Engineer: Which surface of the target does this antibody Fv cover?

Analyst: It covers a patch of a YtpR family tRNA-binding protein from an unclassified Spiroplasma, where loops rich in polar and charged residues lie beside strands bearing hydrophobic side chains. All structures here are computed, and so is every verdict on whether binding rises, falls or holds; nothing is measured.

Engineer: The target sequence is: MGCSLLFGVQSFPFNINQQPQFIVGKILERKKHPNSDKLNICQVDIGLSTEQIICGADNCDIGQLVVVARVGAIMPSCLKIVPSELRGIISNGMLCSERELGLPITIIGKKIMLLSKQQYHLGNSFWKEYYNGQN

The starting design is: VH: EVKLEESGGGLVQPGGSMKLSCVASGFSVGDYYMNWVRQSPEKGLEWVAEISKKADGGGTHYAESVKGRFTISRDDSKSSVYLQMNNLRPEDTGIYYCTRIKGLRFDYWGQGTLVTVSA VL: DIVLTQSPASLAVSLGQRATISCRASESVSLFGVDLLNWFQQKPGQPPKLLIYSADDLASGVPARFSGSGSGTDFSLNIHPMEEDDIAMYFCQQVKSRPTTFGGGTKLEIK

The two are predicted to dock like this:
Amino acid sequence: MGCSLLFGVQSFPFNINQQPQFIVGKILERKKHPNSDKLNICQVDIGLSTEQIICGADNCDIGQLVVVARVGAIMPSCLKIVPSELRGIISNGMLCSERELGLPITIIGKKIMLLSKQQYHLGNSFWKEYYNGQN
Amino acid sequence: EVKLEESGGGLVQPGGSMKLSCVASGFSVGDYYMNWVRQSPEKGLEWVAEISKKADGGGTHYAESVKGRFTISRDDSKSSVYLQMNNLRPEDTGIYYCTRIKGLRFDYWGQGTLVTVSA
Amino acid sequence: DIVLTQSPASLAVSLGQRATISCRASESVSLFGVDLLNWFQQKPGQPPKLLIYSADDLASGVPARFSGSGSGTDFSLNIHPMEEDDIAMYFCQQVKSRPTTFGGGTKLEIK
Repeated sequence: MGCSLLFGVQSFPFNINQQPQFIVGKILERKKHPNSDKLNICQVDIGLSTEQIICGADNCDIGQLVVVARVGAIMPSCLKIVPSELRGIISNGMLCSERELGLPITIIGKKIMLLSKQQYHLGNSFWKEYYNGQN
Repeated sequence: EVKLEESGGGLVQPGGSMKLSCVASGFSVGDYYMNWVRQSPEKGLEWVAEISKKADGGGTHYAESVKGRFTISRDDSKSSVYLQMNNLRPEDTGIYYCTRIKGLRFDYWGQGTLVTVSA
Repeated sequence: DIVLTQSPASLAVSLGQRATISCRASESVSLFGVDLLNWFQQKPGQPPKLLIYSADDLASGVPARFSGSGSGTDFSLNIHPMEEDDIAMYFCQQVKSRPTTFGGGTKLEIK
């Protein structure tokens, strides 16, 4: 996925022959980051693998379906997701908010987007399932 | 009660050496990241050095301006953190604070010790 | 290095009124969805005292008349109502990137 500065509209490239950059994940574990004040270390199932992702949102609760920006993803802000580290704890992705995805804001505060199990399926492309639900 | 008390400051000529001490009470210095931060009228508050908690390996980090000249160390048996300062320069002049870090909060600071580097 | 610019450099506020101090970062101090910015109070002859961490969380023992706000690059410290005990220097600090850096300070006085 790329970003678009001309229209302020998020690009939604879909290529059936590539791994999705934004994938539906499920939070399996959450622990407090030992050297931070508000951060959690999450273990996130993205289908064929589990990724460690640090998250500071209030609602990164075990069992939630979430949007994972994988390492290599390009955010609508043009930020490239890379492995990140704070005090020796590595984050291999990002749990996305509606604002970070360029979507209409329905949740106020420091919150990640939570996904309905009726529309979204673990391991699937987020954008593909989001686009299909926009009928 | 958590307390930090710095000592060892004073007047020193450029090129000289000085060792600062920070005695802690009310906590184990090995359980926290410990830092030196200095303050001067010209540069304000300026981070100097960090020693990580024992559980994270006790690694050290330095501001670029002091790298190679200053060494932070810790002695758990004396509840102390030290800053060895070599090849001192006039721009190293300031009040040196020892501070404890909990999470990312610099939550306790000592009263400071004045270091003056002047010919 | 992330540069923090405070404004104003000096501020005089009447007792009981609101004091507002700004801190602007040269780049975002947000990481993993958290704004890694602290605020300190420093009275003459004393070390800095932590007031606010993570942009808007009160440190232990700090009165509720202190509050923090902002995100990304633009932050504010508010004191309301202003009390005589609040005469001090105030500093912001970012803890996102090494080296941690501090703002230049704001002197707060009674008008």

Numbering runs sequentially along each chain. How does the mutant VL S54D/V95S fare?

Analyst: VL S54 rests against target K38, while VL V95 has no lasting contact. Predicted affinity decreases sharply. The aspartate forms a salt bridge with K38 but lies near the target's negative D37, and VH L104 loses its backbone hydrogen bond to D37. The serine makes no stable contact. With both changed together, neither can be blamed alone.

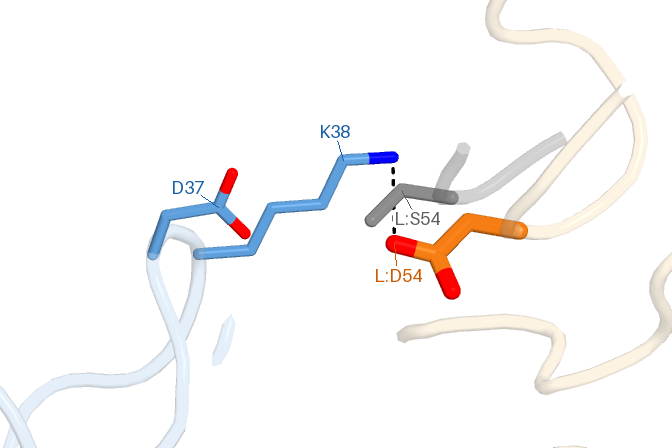
VL S54D is shown with target D37 and K38, with the old side chain gray, the new one orange and target residues blue. Each close-up shows one of several predicted models, with close polar atoms joined by dashes; the discussion ignores those that don't recur across predictions.

Engineer: What about VH Y33E, in CDR-H1?

Analyst: The tyrosine lies against target R87. This mutant scores below the starting design. The glutamate makes a salt bridge with R87, but VH E50 loses its own, so the mutation probably just trades one ion pair for another while giving up the ring.

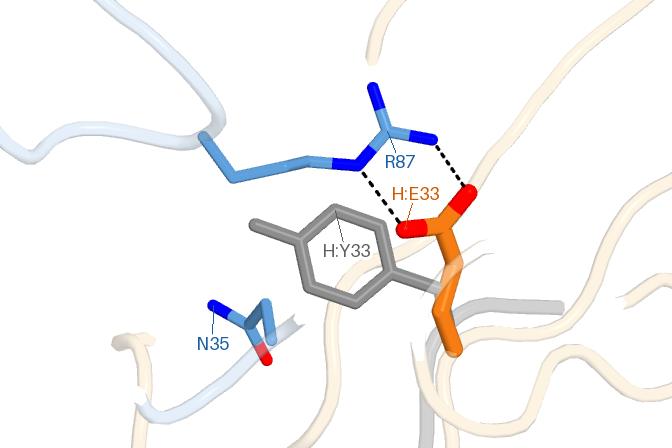
VH Y33E is shown with target N35 and R87.

Engineer: And VL D35Y, in CDR-L1?

Analyst: The aspartate only grazes target K110. The mutation is predicted to be harmful. The tyrosine finds no lasting partner; a weak attraction to the lysine may be lost, though the contacts explain little.

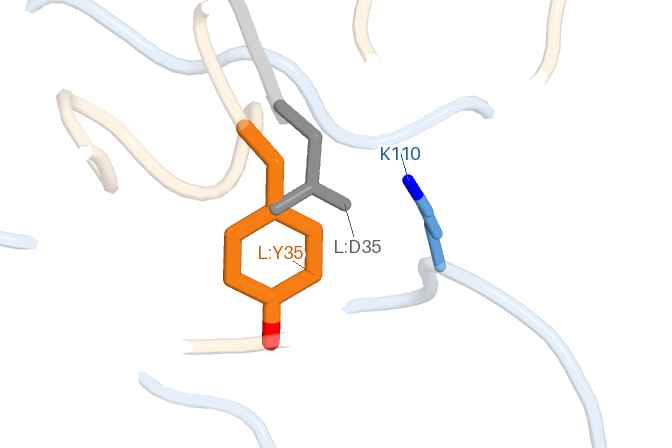
VL D35Y is shown with target K110.

Engineer: What does VL D56E do?

Analyst: This CDR-L2 aspartate brushes target K38. Lengthening it is predicted to be harmless. The glutamate keeps the charge and only skims K38 and K110, which probably explains why little changes.

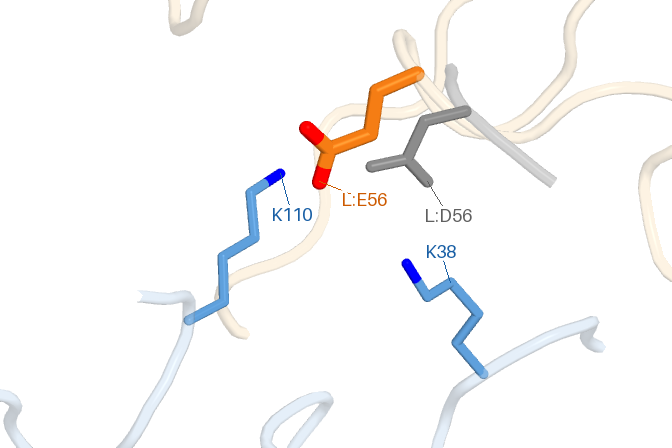
VL D56E is shown with target K38 and K110.

Engineer: How about VH G103F with VL P99L?

Analyst: VH G103, in CDR-H3, makes a backbone hydrogen bond to target R87, and VL P99 has no stable contact. Predicted affinity increases, making this the best design so far, and both mutations carry forward. The phenylalanine gives up that bond but lies along target N35, S36 and D37, covering loop surface a glycine cannot. The leucine makes no lasting contact, so the ring is the likelier cause, though it is not isolated.

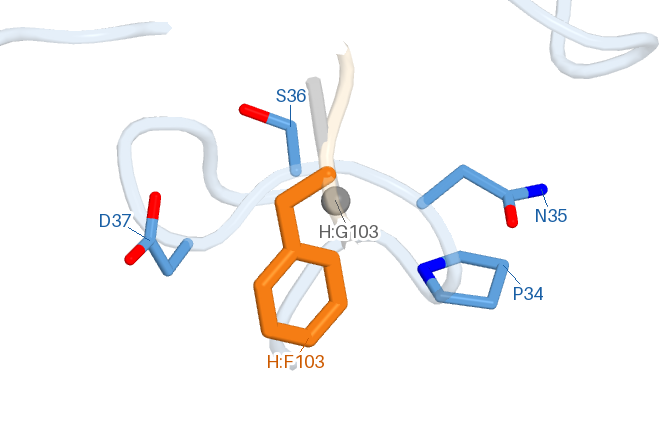
VH G103F is shown with target P34, N35, S36 and D37.

Engineer: Next door, what happens with VH L104F?

Analyst: The leucine now sits against target L86 and R87. The mutant scores far below the best design so far. The ring keeps those partners and adds S36, so lost contact is not the explanation. A rigid aromatic may fit this space less well than a branched leucine.

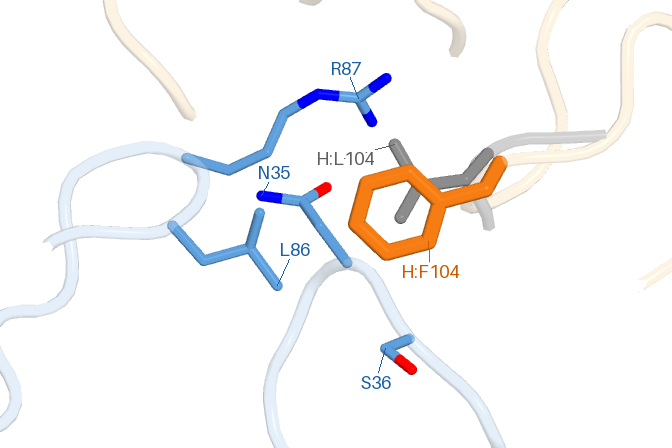
VH L104F is shown with target N35, S36, L86 and R87.

Engineer: And VH K53F/R105K?

Analyst: VH K53 hydrogen-bonds to target N35, and VH R105 forms a salt bridge with target D37. The pair is predicted to be very harmful. The new lysine keeps the bridge, but the phenylalanine only grazes target P34. The pose shifts, separating VH Y33 and E50 from R87, and VH D56 from N35. Either mutation could contribute.

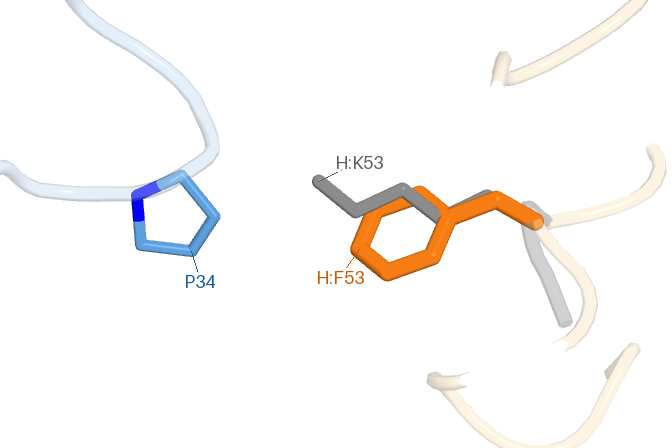
VH K53F is shown with target P34, with the old binder laid onto the new pose.

Engineer: What if VH K53F comes with VH A55D instead?

Analyst: Again the lysine starts out bonded to target N35, while the alanine has no lasting contact. Predicted affinity decreases, though less steeply. The aspartate finds no partner, and the same contacts disappear, suggesting that K53F drives the shift. The previous mutant's larger drop may reflect R105K, but neither pairing isolates it.

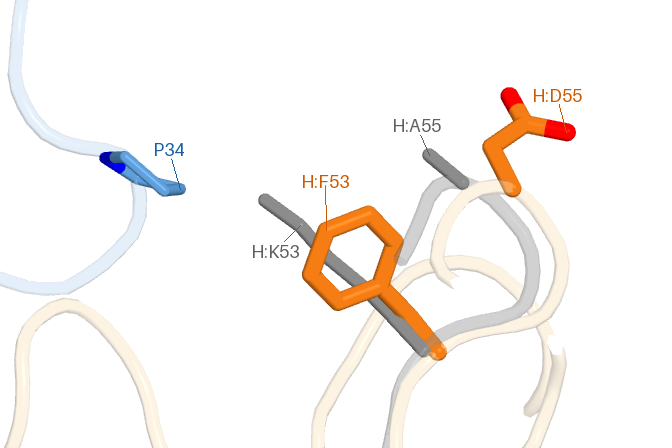
VH K53F/A55D is shown with target P34, with the old binder laid onto the new pose.

Engineer: How does VH R105A with VL D57F come out?

Analyst: Both original residues form salt bridges, VH R105 with target D37 and VL D57 with target K38. The mutant scores far below the best design so far. The alanine loses touch, and the phenylalanine leans on K38 without balancing its charge. A new hydrogen bond from VL Y53 to D37 apparently cannot replace the ion pairs, whose separate worth is unknown.

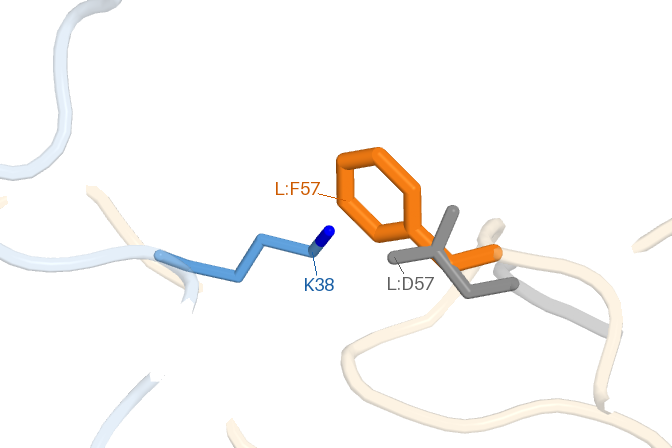
VL D57F is shown with target K38.

Engineer: What about VL L31F?

Analyst: This CDR-L1 leucine touches target L86. The mutation is predicted to be helpful and joins the best design so far. The ring spreads across target L39, I54, S84, E85 and L86, probably burying more hydrophobic surface, and VL F32 reaches target M94. VH Y33 and E50 release R87, and VH K53 releases N35, so those contacts seem dispensable in this pose.

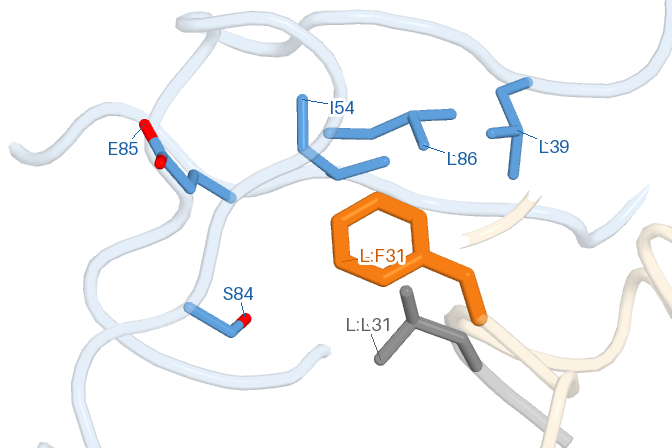
VL L31F is shown with target L39, I54, S84, E85 and L86.

Engineer: On that background, what of VH L104F with VL L36F?

Analyst: VH L104 contacts target N35, L86 and R87, and VL L36 also meets L86. Predicted affinity decreases. Both rings keep those partners, and VH F104 adds S36, but VL V95 loses a backbone hydrogen bond to R87 and VH F103 leaves P34. Crowding is plausible and fits the earlier L104F result, leaving L36F's own effect unresolved.

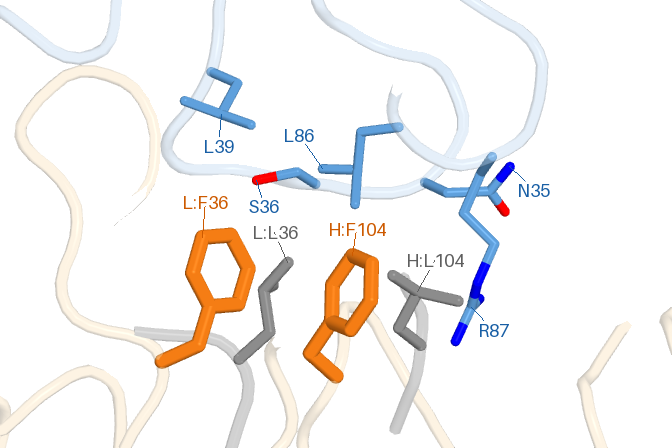
VH L104F and VL L36F are shown with target N35, S36, L39, L86 and R87.

Engineer: And VL F32M?

Analyst: The phenylalanine nestles against target I54, S91 and M94. The mutant scores about level with the best design so far and is not kept. Methionine retains I54, and its backbone hydrogen-bonds to that of target G56, perhaps offsetting the lost ring contacts.

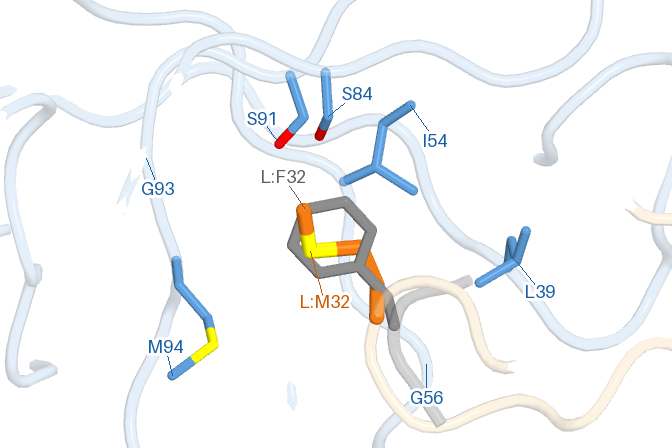
VL F32M is shown with target L39, I54, G56, S84, S91, G93 and M94.

Engineer: What does VL S54D do by itself?

Analyst: The serine still rests against target K38. This mutant scores above the best design so far and replaces it. The aspartate adds a salt bridge with K38, which seems to outweigh its nearness to D37 and that of VH R105 to K38. The earlier drop with S54D may therefore stem from V95S or from the different background.

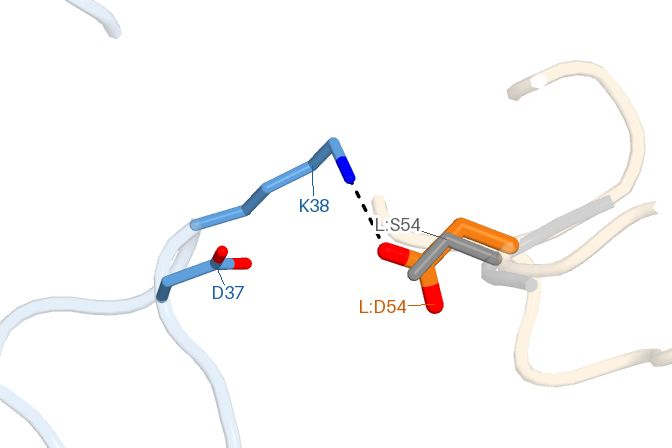
VL S54D is shown with target D37 and K38.

Engineer: And VL Y53F, in the framework?

Analyst: The tyrosine now makes only glancing contact with target K38. The mutation is predicted to be harmless but is not kept. Phenylalanine skims K38 in the same way, so the hydroxyl seems to add little.

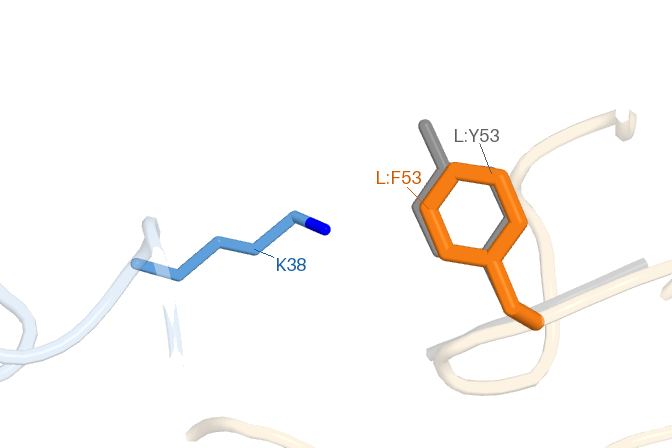
VL Y53F is shown with target K38.

Engineer: Which design is best overall?

Analyst: It carries VH G103F and VL L31F/S54D/P99L, and it scores far above the start, with a confidently predicted interface.

Its sequence is: VH: EVKLEESGGGLVQPGGSMKLSCVASGFSVGDYYMNWVRQSPEKGLEWVAEISKKADGGGTHYAESVKGRFTISRDDSKSSVYLQMNNLRPEDTGIYYCTRIKFLRFDYWGQGTLVTVSA VL: DIVLTQSPASLAVSLGQRATISCRASESVSFFGVDLLNWFQQKPGQPPKLLIYDADDLASGVPARFSGSGSGTDFSLNIHPMEEDDIAMYFCQQVKSRLTTFGGGTKLEIK

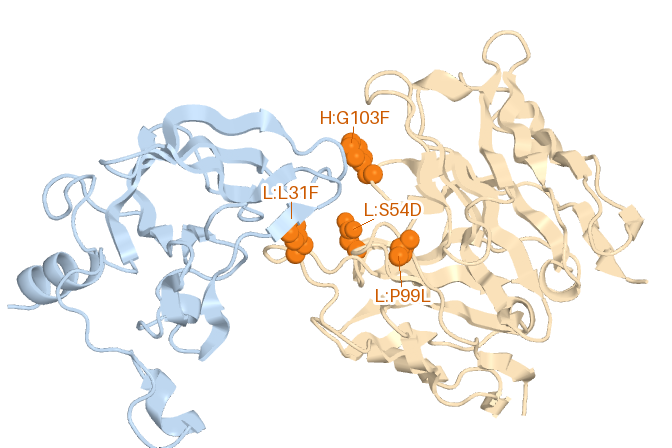
The whole final complex is shown with the target pale blue, the binder pale orange and side chains that differ from the start as orange spheres.

Engineer: So what does this target want from a binder?

Analyst: The predictions favor an aromatic at VL 31 over target L39, I54 and L86, with phenylalanine or methionine beside it at VL 32. They favor phenylalanine at VH 103 along the target's P34 to D37 loop, though that mutation only appears with VL P99L. Charges should be complementary, with aspartates at VL 54 and 57 facing target K38, and arginine at VH 105 facing target D37. Target R87 is held by VH L104 and the backbone of VL 95 to 97.

The predictions argue against phenylalanine at VH 104, and against removing the VH R105 and VL D57 salt bridges together. They also disfavor VH Y33E, VL D35Y and both pairings of VH K53F. Extra bulk or charge seems to pay only where it fits without displacing something more useful.